Researcher: The target is a site-specific integrase from Lactococcus formosensis, possibly just one domain of it. The site spans several helices and adjoining loops, and the binder is an antibody Fv.

Target sequence: MEISIQSAIQEMLFDNKARGLSKNTIIFREKILKVFSVFLCQNDILNINEIKPIHVKQYLVNRLEYGYSETSVNAHLRDIRALFA

Starting design: VH: EVQLVESGGGLVQPGGSLRLSCSASGFTFSDYQMHWVRQVPGKGLVWISFTMGWVDITAYADSVRGRFIISRDNAKNTLYLEMNNLRGEDTAVYYCARRSRGGADWGQGTLVTVSS VL: DIQLTQSPDSLAVSLGERATINCKSSQSLLSRNNGRNALNWYQQRPGQPPRLLIHWGSNRASGVPDRFSGSGFGTDFTLTITSLQAEDVAIYYCQQMLVLPLTFGQGTKLEIK

Here is the predicted structure of the unmutated complex.
Amino acid sequence: MEISIQSAIQEMLFDNKARGLSKNTIIFREKILKVFSVFLCQNDILNINEIKPIHVKQYLVNRLEYGYSETSVNAHLRDIRALFA
Amino acid sequence: EVQLVESGGGLVQPGGSLRLSCSASGFTFSDYQMHWVRQVPGKGLVWISFTMGWVDITAYADSVRGRFIISRDNAKNTLYLEMNNLRGEDTAVYYCARRSRGGADWGQGTLVTVSS
Amino acid sequence: DIQLTQSPDSLAVSLGERATINCKSSQSLLSRNNGRNALNWYQQRPGQPPRLLIHWGSNRASGVPDRFSGSGFGTDFTLTITSLQAEDVAIYYCQQMLVLPLTFGQGTKLEIK
């Protein structure tokens, strides 16, 4: 079954709300995952099942080269990993 | 099956306005970038504009910036191009395109003729 | 802006023979994000919209016959059509998708000799 990255993000955020995560946590996670989804789209990755570990690595390297701190990039990785939980 | 059907083309005088529509079916419209590309009859292809479906990002070619407005209505599965202050050089077939893997899926196009 | 220049502007090739179309980019099309070249080839038959043939430099799109192939790296790219068929009469465009604005080559008209 092909599930779009956007649909997967929205389903995860809905689940986070149901589990009682704070509004601020959900807002930050959504922001990070939307940036990730734009990167994936630019690289022709359109469905959640197409995302491979290499794509996540490429994204994180891109963020470090763009000037993000290692602490910020680690927060991005945590939220990306939650998409696959 | 992906289908894109453009409409709204026609004859318009210089300085006039026209609104193009592209009706989309066969896919989840809001998940895809949408583009407008034009082709002067007998000439090559020129990219005009795009809009994202799930974030508020648009971009325009310099030749149309400030005159053309791309928009979409995800509830109606429709992409729009509002064209203002039209010039003779805007005469072309206008294609709606959905970004897909590697490239795009294209509609059949709609002809816009700008002539006095 | 990235300019794409195709050569030749037109060519005539006998049925069953090989056609070669070149595309040169004013800047490298190699994506630092994935190591692939962001260069597409489109076919446009008379009266029809463009059809994607090749994406990311060398990958055939779904439903495209094996006689079409793309090659090249960086700034220099080639579309090769072997065993030319009558239905291959068309204009062929290269297109870059690395940076905005997206740009196309001027087109190469392929005819049967």

How do they meet?

Modeller: Every structure and effect here comes from a computed prediction of the interface, not a measurement. Numbering is sequential along each chain. Binder residues are marked heavy or light, and the rest are the target's.

Heavy CDR-H2 lies against a helix, with heavy M52 on V38, heavy V55 on K34 and heavy W54 on C41. CDR-H3 and light W56 converge on the acidic loop residue D44, while CDR-L1 reaches F39, N43, Q58 and N62. This is our initial working design.

Researcher: What is the binding consequence of heavy S100N with light R32Y?

Modeller: Reduced binding is predicted. Heavy S100 in CDR-H3 only grazes D44, as light R32 in CDR-L1 does E65. Removing a positive charge near that glutamate may matter, but the candidate has no reliable pose to confirm it.

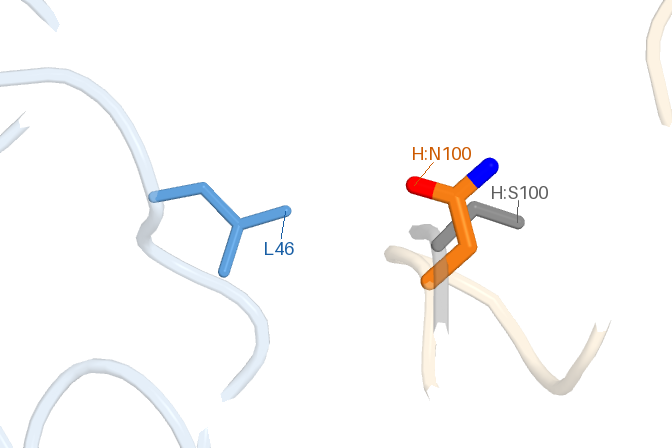
Heavy S100N near target L46, with the old side chain gray, the new one orange and the target blue. Only one of the repeated predictions is pictured each time, with dashes for its possible hydrogen bonds; the text follows the consensus of the predictions, so the two can differ.

Researcher: Where does heavy R101I with light N33Y and N34K land relative to the working design?

Modeller: Far below it in the prediction. Isoleucine cannot keep heavy R101's salt bridge to E50. In CDR-L1, light N33 rests on F39 and hydrogen-bonds to Q58 and N62, while light N34 bonds to N43. Larger replacements may not fit there, though their placement is uncertain.

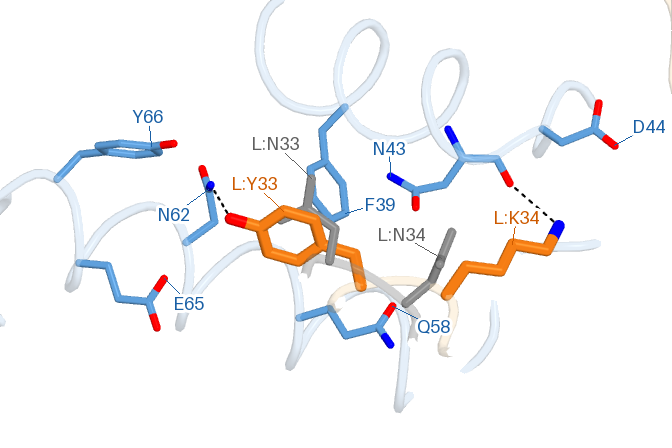
Light N33Y and N34K among target F39, N43, Q58 and N62.

Researcher: If built, would light N33H with light W56Y beat the working design?

Modeller: Probably not; it is expected to fall short. Light W56 in CDR-L2 lies against N43 and D44 and hydrogen-bonds to D44. Both replacements can form hydrogen bonds, but perhaps with unsuitable geometry. No dependable pose emerges.

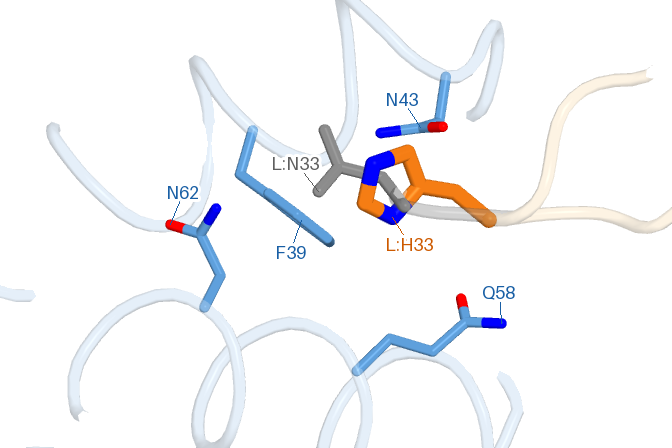
Light N33H with target F39, N43, Q58 and N62.

Researcher: If we swap in heavy R101K with light N33D and L100D, does the binder hold on differently?

Modeller: Not really; the predicted hold is about the same, so the working design stays. Lysine keeps the E50 salt bridge and adds a hydrogen bond to the D44 backbone. Light D33, shaped much like asparagine, preserves that position's contacts. Light 100 in CDR-L3 has no steady contact either way, and heavy W54 gains packing against V38.

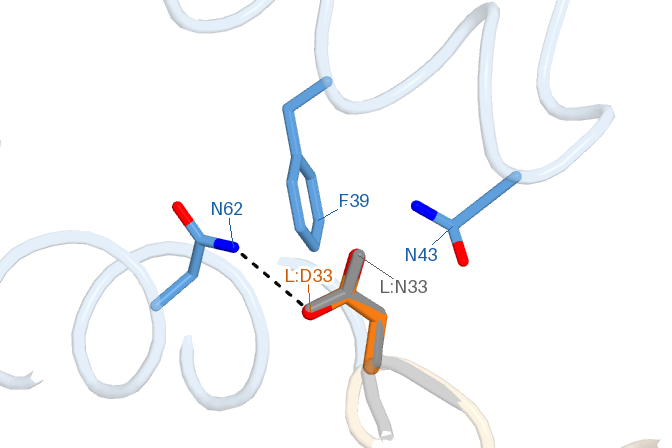
Light N33D beside target F39, N43 and N62.

Researcher: Summarise the effect of heavy R99N and R101Y with light W56S.

Modeller: Greatly reduced binding is predicted, with no clear pose. Heavy R99 in CDR-H3 bonds to the C41 backbone and pairs with D44, while heavy R101 pairs with E50. Removing both charges and the tryptophan ring plausibly leaves this acidic patch poorly matched.

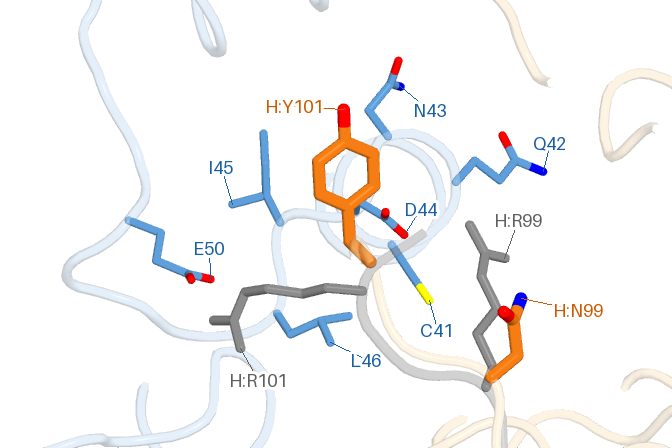
Heavy R101Y and R99N laid onto the working design's pose, near target C41, D44 and E50.

Researcher: Where does a candidate with heavy D31S, heavy S100D and light R32L land?

Modeller: Far below the working design, as computed. Heavy D31 in CDR-H1 packs against and hydrogen-bonds to S4, which serine may not reach. The other substitutions put an acid near D44 and remove a base near E65. Charge mismatch is a reasonable guess, but the new contacts are unresolved.

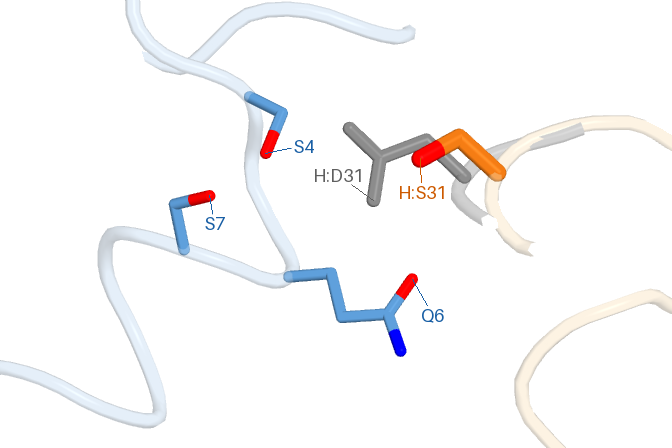
Heavy D31S with target S4, Q6 and S7.

Researcher: Would heavy Q33S and R101N with light S31H outdo the working design?

Modeller: Probably not; it is predicted to fall far short. Heavy Q33 in CDR-H1 sits against C41, whereas light S31 in CDR-L1 has no consistent partner. Losing the charge opposite E50 is again a suspect, though the candidate cannot be placed reliably and the three effects are inseparable.

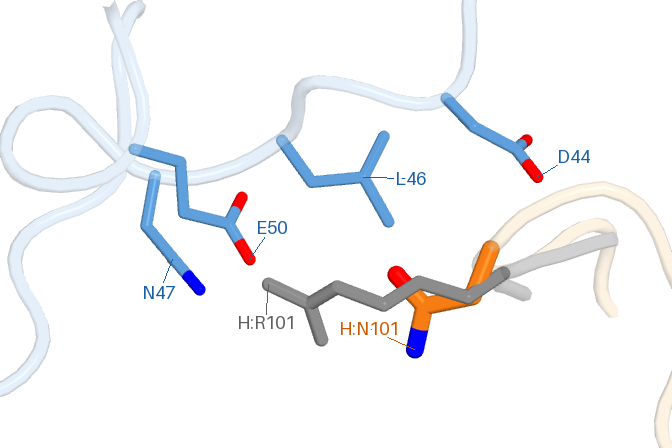
Heavy R101N overlaid on the working design's pose, with target D44, L46, N47 and E50.

Researcher: Does the hold change with heavy Y32H, R101K and G102A?

Modeller: Yes, the modelled binder loses much of its hold and has no settled pose. Lysine was tolerated earlier, which points toward the other two. Heavy Y32 in CDR-H1 only brushes L46. Heavy G102 in CDR-H3 bonds to D44 through its backbone, and an added methyl group could crowd that approach or reshape the loop.

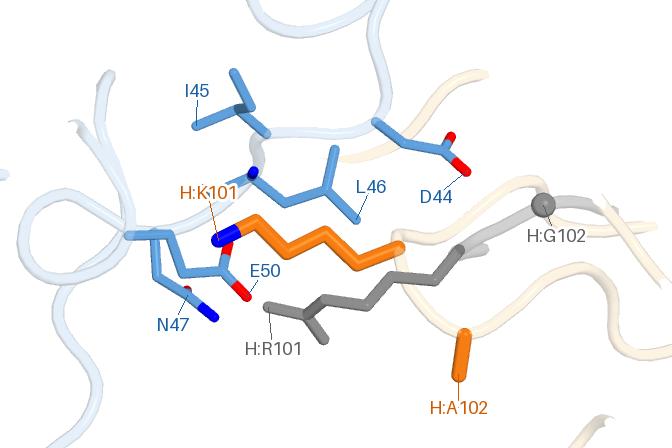
Heavy R101K and G102A laid onto the working design's pose, near target D44, L46 and E50.

Researcher: What do heavy W54I, light R32Y and light W56N do to binding?

Modeller: They sharply reduce it in the prediction. Heavy W54 covers Q6 and C41 and hydrogen-bonds to S37, and isoleucine offers neither a broad ring nor a side-chain donor. The light tryptophan over N43 and D44 also goes, as does the charge near E65. Lost packing may contribute, though no trustworthy pose shows it.

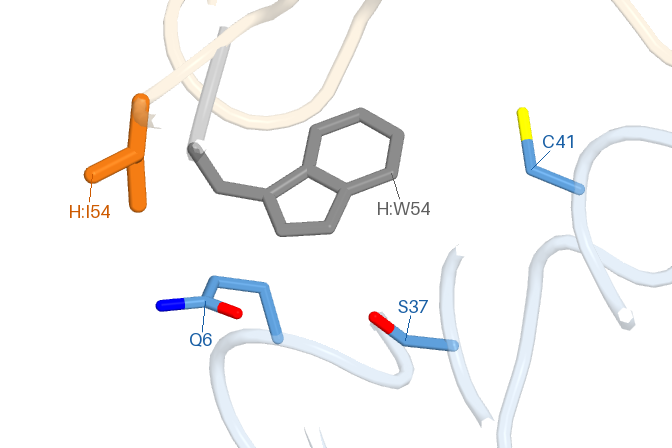
Heavy W54I overlaid on the working design's pose, with target Q6, S37 and C41.

Researcher: Where do light N33D, M97R and P101T put us relative to the working design?

Modeller: Above it in the prediction, so all three carry forward. Light M97 in CDR-L3 has no steady contact, but arginine forms a salt bridge with D44 and two hydrogen bonds with Q42, one through its own backbone and one to the target's. Light D33 keeps the old contacts, and light 101 stays unengaged. Arginine is the likeliest contributor, although it is not tested alone.

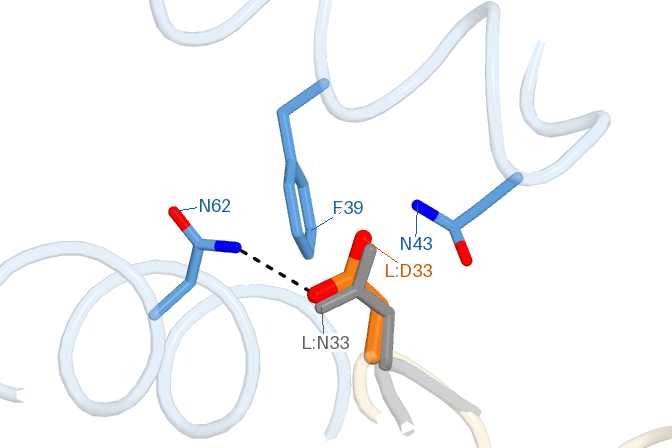
Light N33D with target F39, N43 and N62.

Researcher: If built, would heavy T58I with light D33N and L102V beat this new working design?

Modeller: Probably not; they are predicted to be even, so nothing is adopted. Heavy 58 in CDR-H2 and light 102 in CDR-L3 lack steady contacts before and after. Light 33 loses its N62 bond and light R97 its Q42 bonds, while light L100 gains packing on Q42. The salt bridge from light R97 to D44 survives, which may help explain the tie.

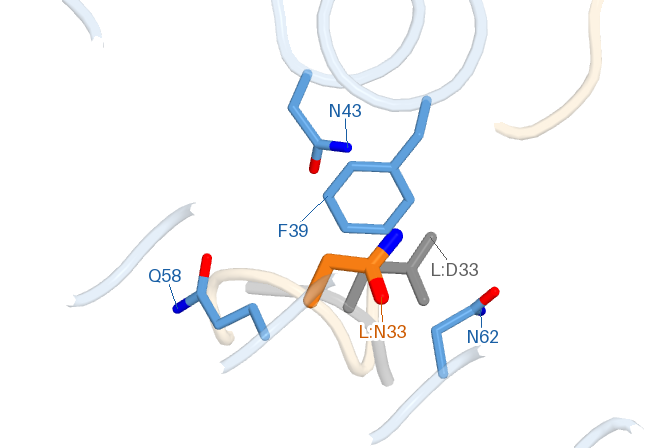
Light D33N among target F39, N43, Q58 and N62.

Researcher: If we swap in heavy Q33I, heavy G102N and light L98F, is the grip any different?

Modeller: Yes, it is expected to weaken. Heavy Q33 now only skims C41, as light L98 in CDR-L3 does Q42. The new pose is uncertain, but a second setback involving heavy G102 suggests that its backbone bond to D44 leaves little room for a side chain.

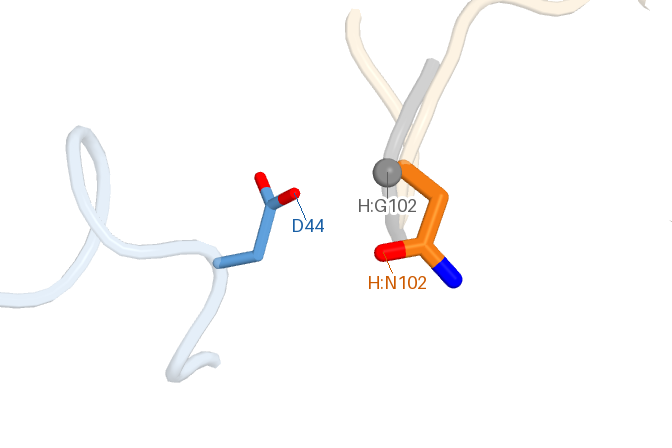
Heavy G102N beside target D44.

Researcher: Summarise the consequence of light H55N, R97S and L98V.

Modeller: Much weaker predicted binding, without a dependable pose. Light H55, in the framework, is marginal to D44, and light L98 to Q42. The most evident cost is that serine cannot replace light R97's salt bridge.

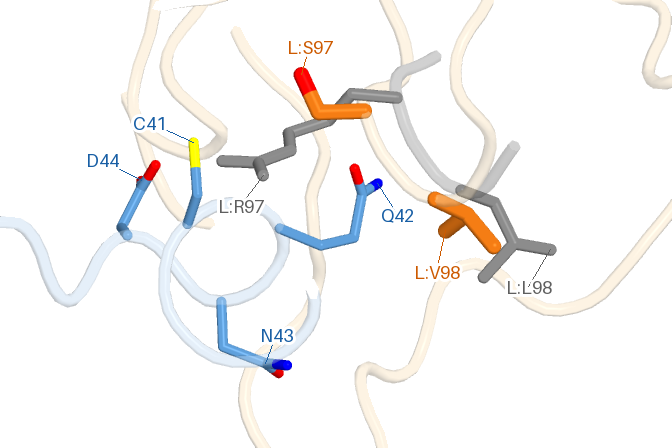
Light R97S and L98V laid onto the working design's pose, with target C41, Q42, N43 and D44.

Researcher: Where does heavy R99Y with light R97V and L98I stand?

Modeller: Far below the working design, as modelled. Heavy R99 by now only lightly meets C41, Q42 and D44, but replacing it along with light R97 removes two positive charges around D44. That probably matters more than exchanging leucine for isoleucine, though the resulting contacts are unknown.

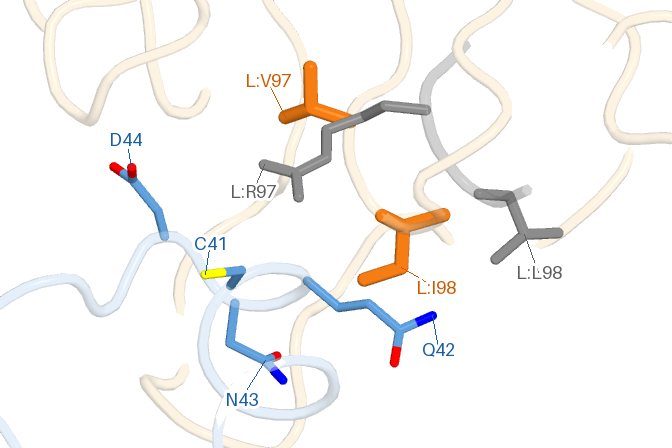
Light R97V and L98I near target C41, Q42, N43 and D44.

Researcher: Would light D33Y with light R97I bind better than the working design?

Modeller: Probably not; it is expected to fall far short, and its pose is unresolved. Isoleucine cannot pair with D44, and tyrosine may be too bulky where aspartate fits among F39, Q58 and N62. Both ideas agree with earlier candidates, but neither is isolated.

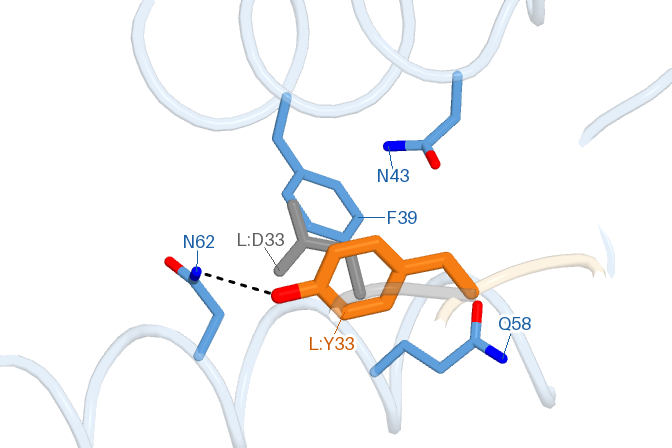
Light D33Y with target F39, N43, Q58 and N62.

Researcher: With heavy Q33M and I57K, does the binder hold on differently?

Modeller: Yes, it is predicted to hold on better, and both join the working design. Heavy Q33 grazes C41 and heavy I57, in CDR-H2, grazes V38, yet neither replacement makes a steady contact, so local contacts do not explain the gain. Elsewhere, heavy R101 now packs against D44 and light R32 forms a salt bridge with E65, suggesting an indirect effect.

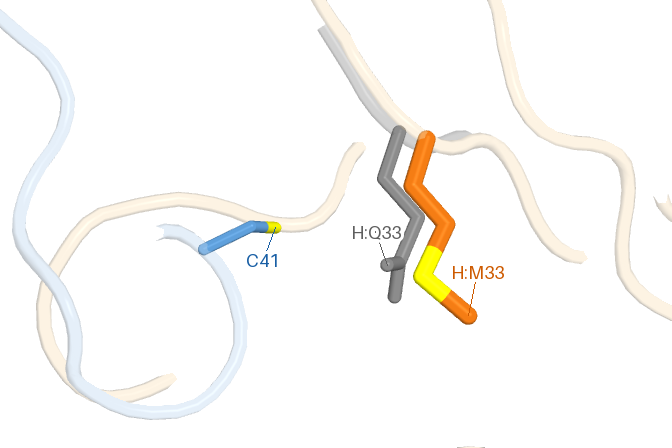
Heavy Q33M beside target C41.

Researcher: What is the binding consequence of heavy R101K and A104L with light V99T?

Modeller: Enhanced binding is predicted, and all three are kept. Lysine retains the E50 salt bridge and trades packing on D44 for a hydrogen bond to its backbone. Heavy 104 in CDR-H3 remains without a steady contact, while light 99 in CDR-L3 goes from none to brushing Q42. The same lysine appeared in a tie and a large loss, so it cannot simply take the credit.

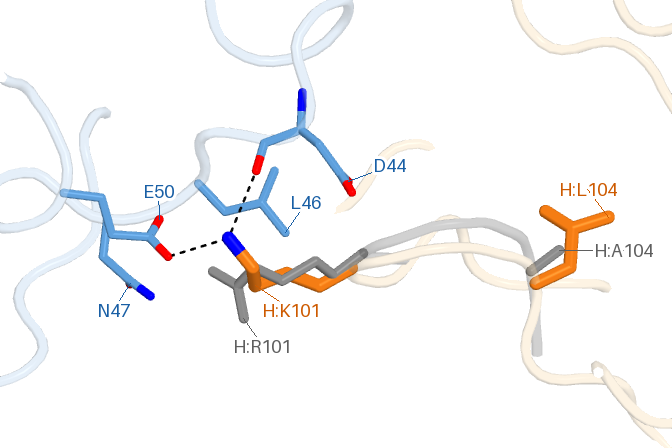
Heavy R101K and A104L with target D44, L46, N47 and E50.

Researcher: Which design is best overall?

Modeller: That last candidate, carrying heavy Q33M, I57K, R101K and A104L with light N33D, M97R, V99T and P101T. It is predicted to be far better than the start, with moderate confidence in its interface.

Final design: VH: EVQLVESGGGLVQPGGSLRLSCSASGFTFSDYMMHWVRQVPGKGLVWISFTMGWVDKTAYADSVRGRFIISRDNAKNTLYLEMNNLRGEDTAVYYCARRSKGGLDWGQGTLVTVSS VL: DIQLTQSPDSLAVSLGERATINCKSSQSLLSRDNGRNALNWYQQRPGQPPRLLIHWGSNRASGVPDRFSGSGFGTDFTLTITSLQAEDVAIYYCQQRLTLTLTFGQGTKLEIK

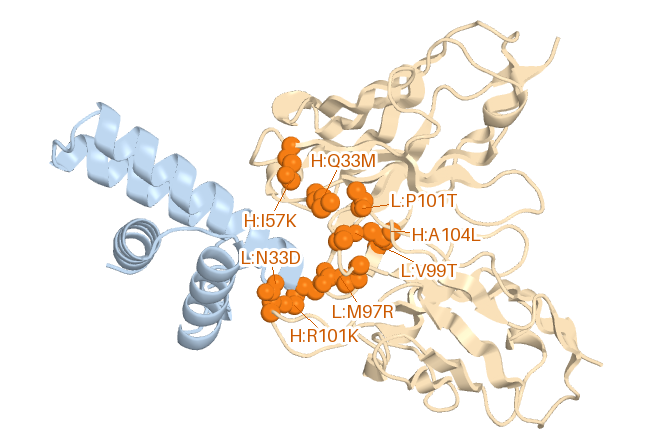
The whole final complex, with the target pale blue, the binder pale orange and side chains that differ from the start as orange spheres.

Researcher: What does this target want from a binder?

Modeller: The predictions favor positive side chains facing its acids: light R97 at D44, lysine or arginine at heavy 101 for E50, and light R32 at E65. D44 also takes hydrogen bonds from light W56 and the backbone of heavy G102, while the backbones of light R97, L98 and L100 engage Q42.

Along the helices, they favor a compact aspartate or asparagine at light 33 against F39, light N34 bonding to N43, and hydrophobic packing from heavy M52, W54 and V55 around V38 and C41. Heavy D31 adds a hydrogen bond to the loop residue S4.

Because the substitutions come in groups, single-position lessons remain inferences. Still, the predictions argue against removing positive charge near D44 and E50, adding an acid beside D44, putting rings at light 33, shrinking either interface tryptophan or giving heavy G102 a side chain.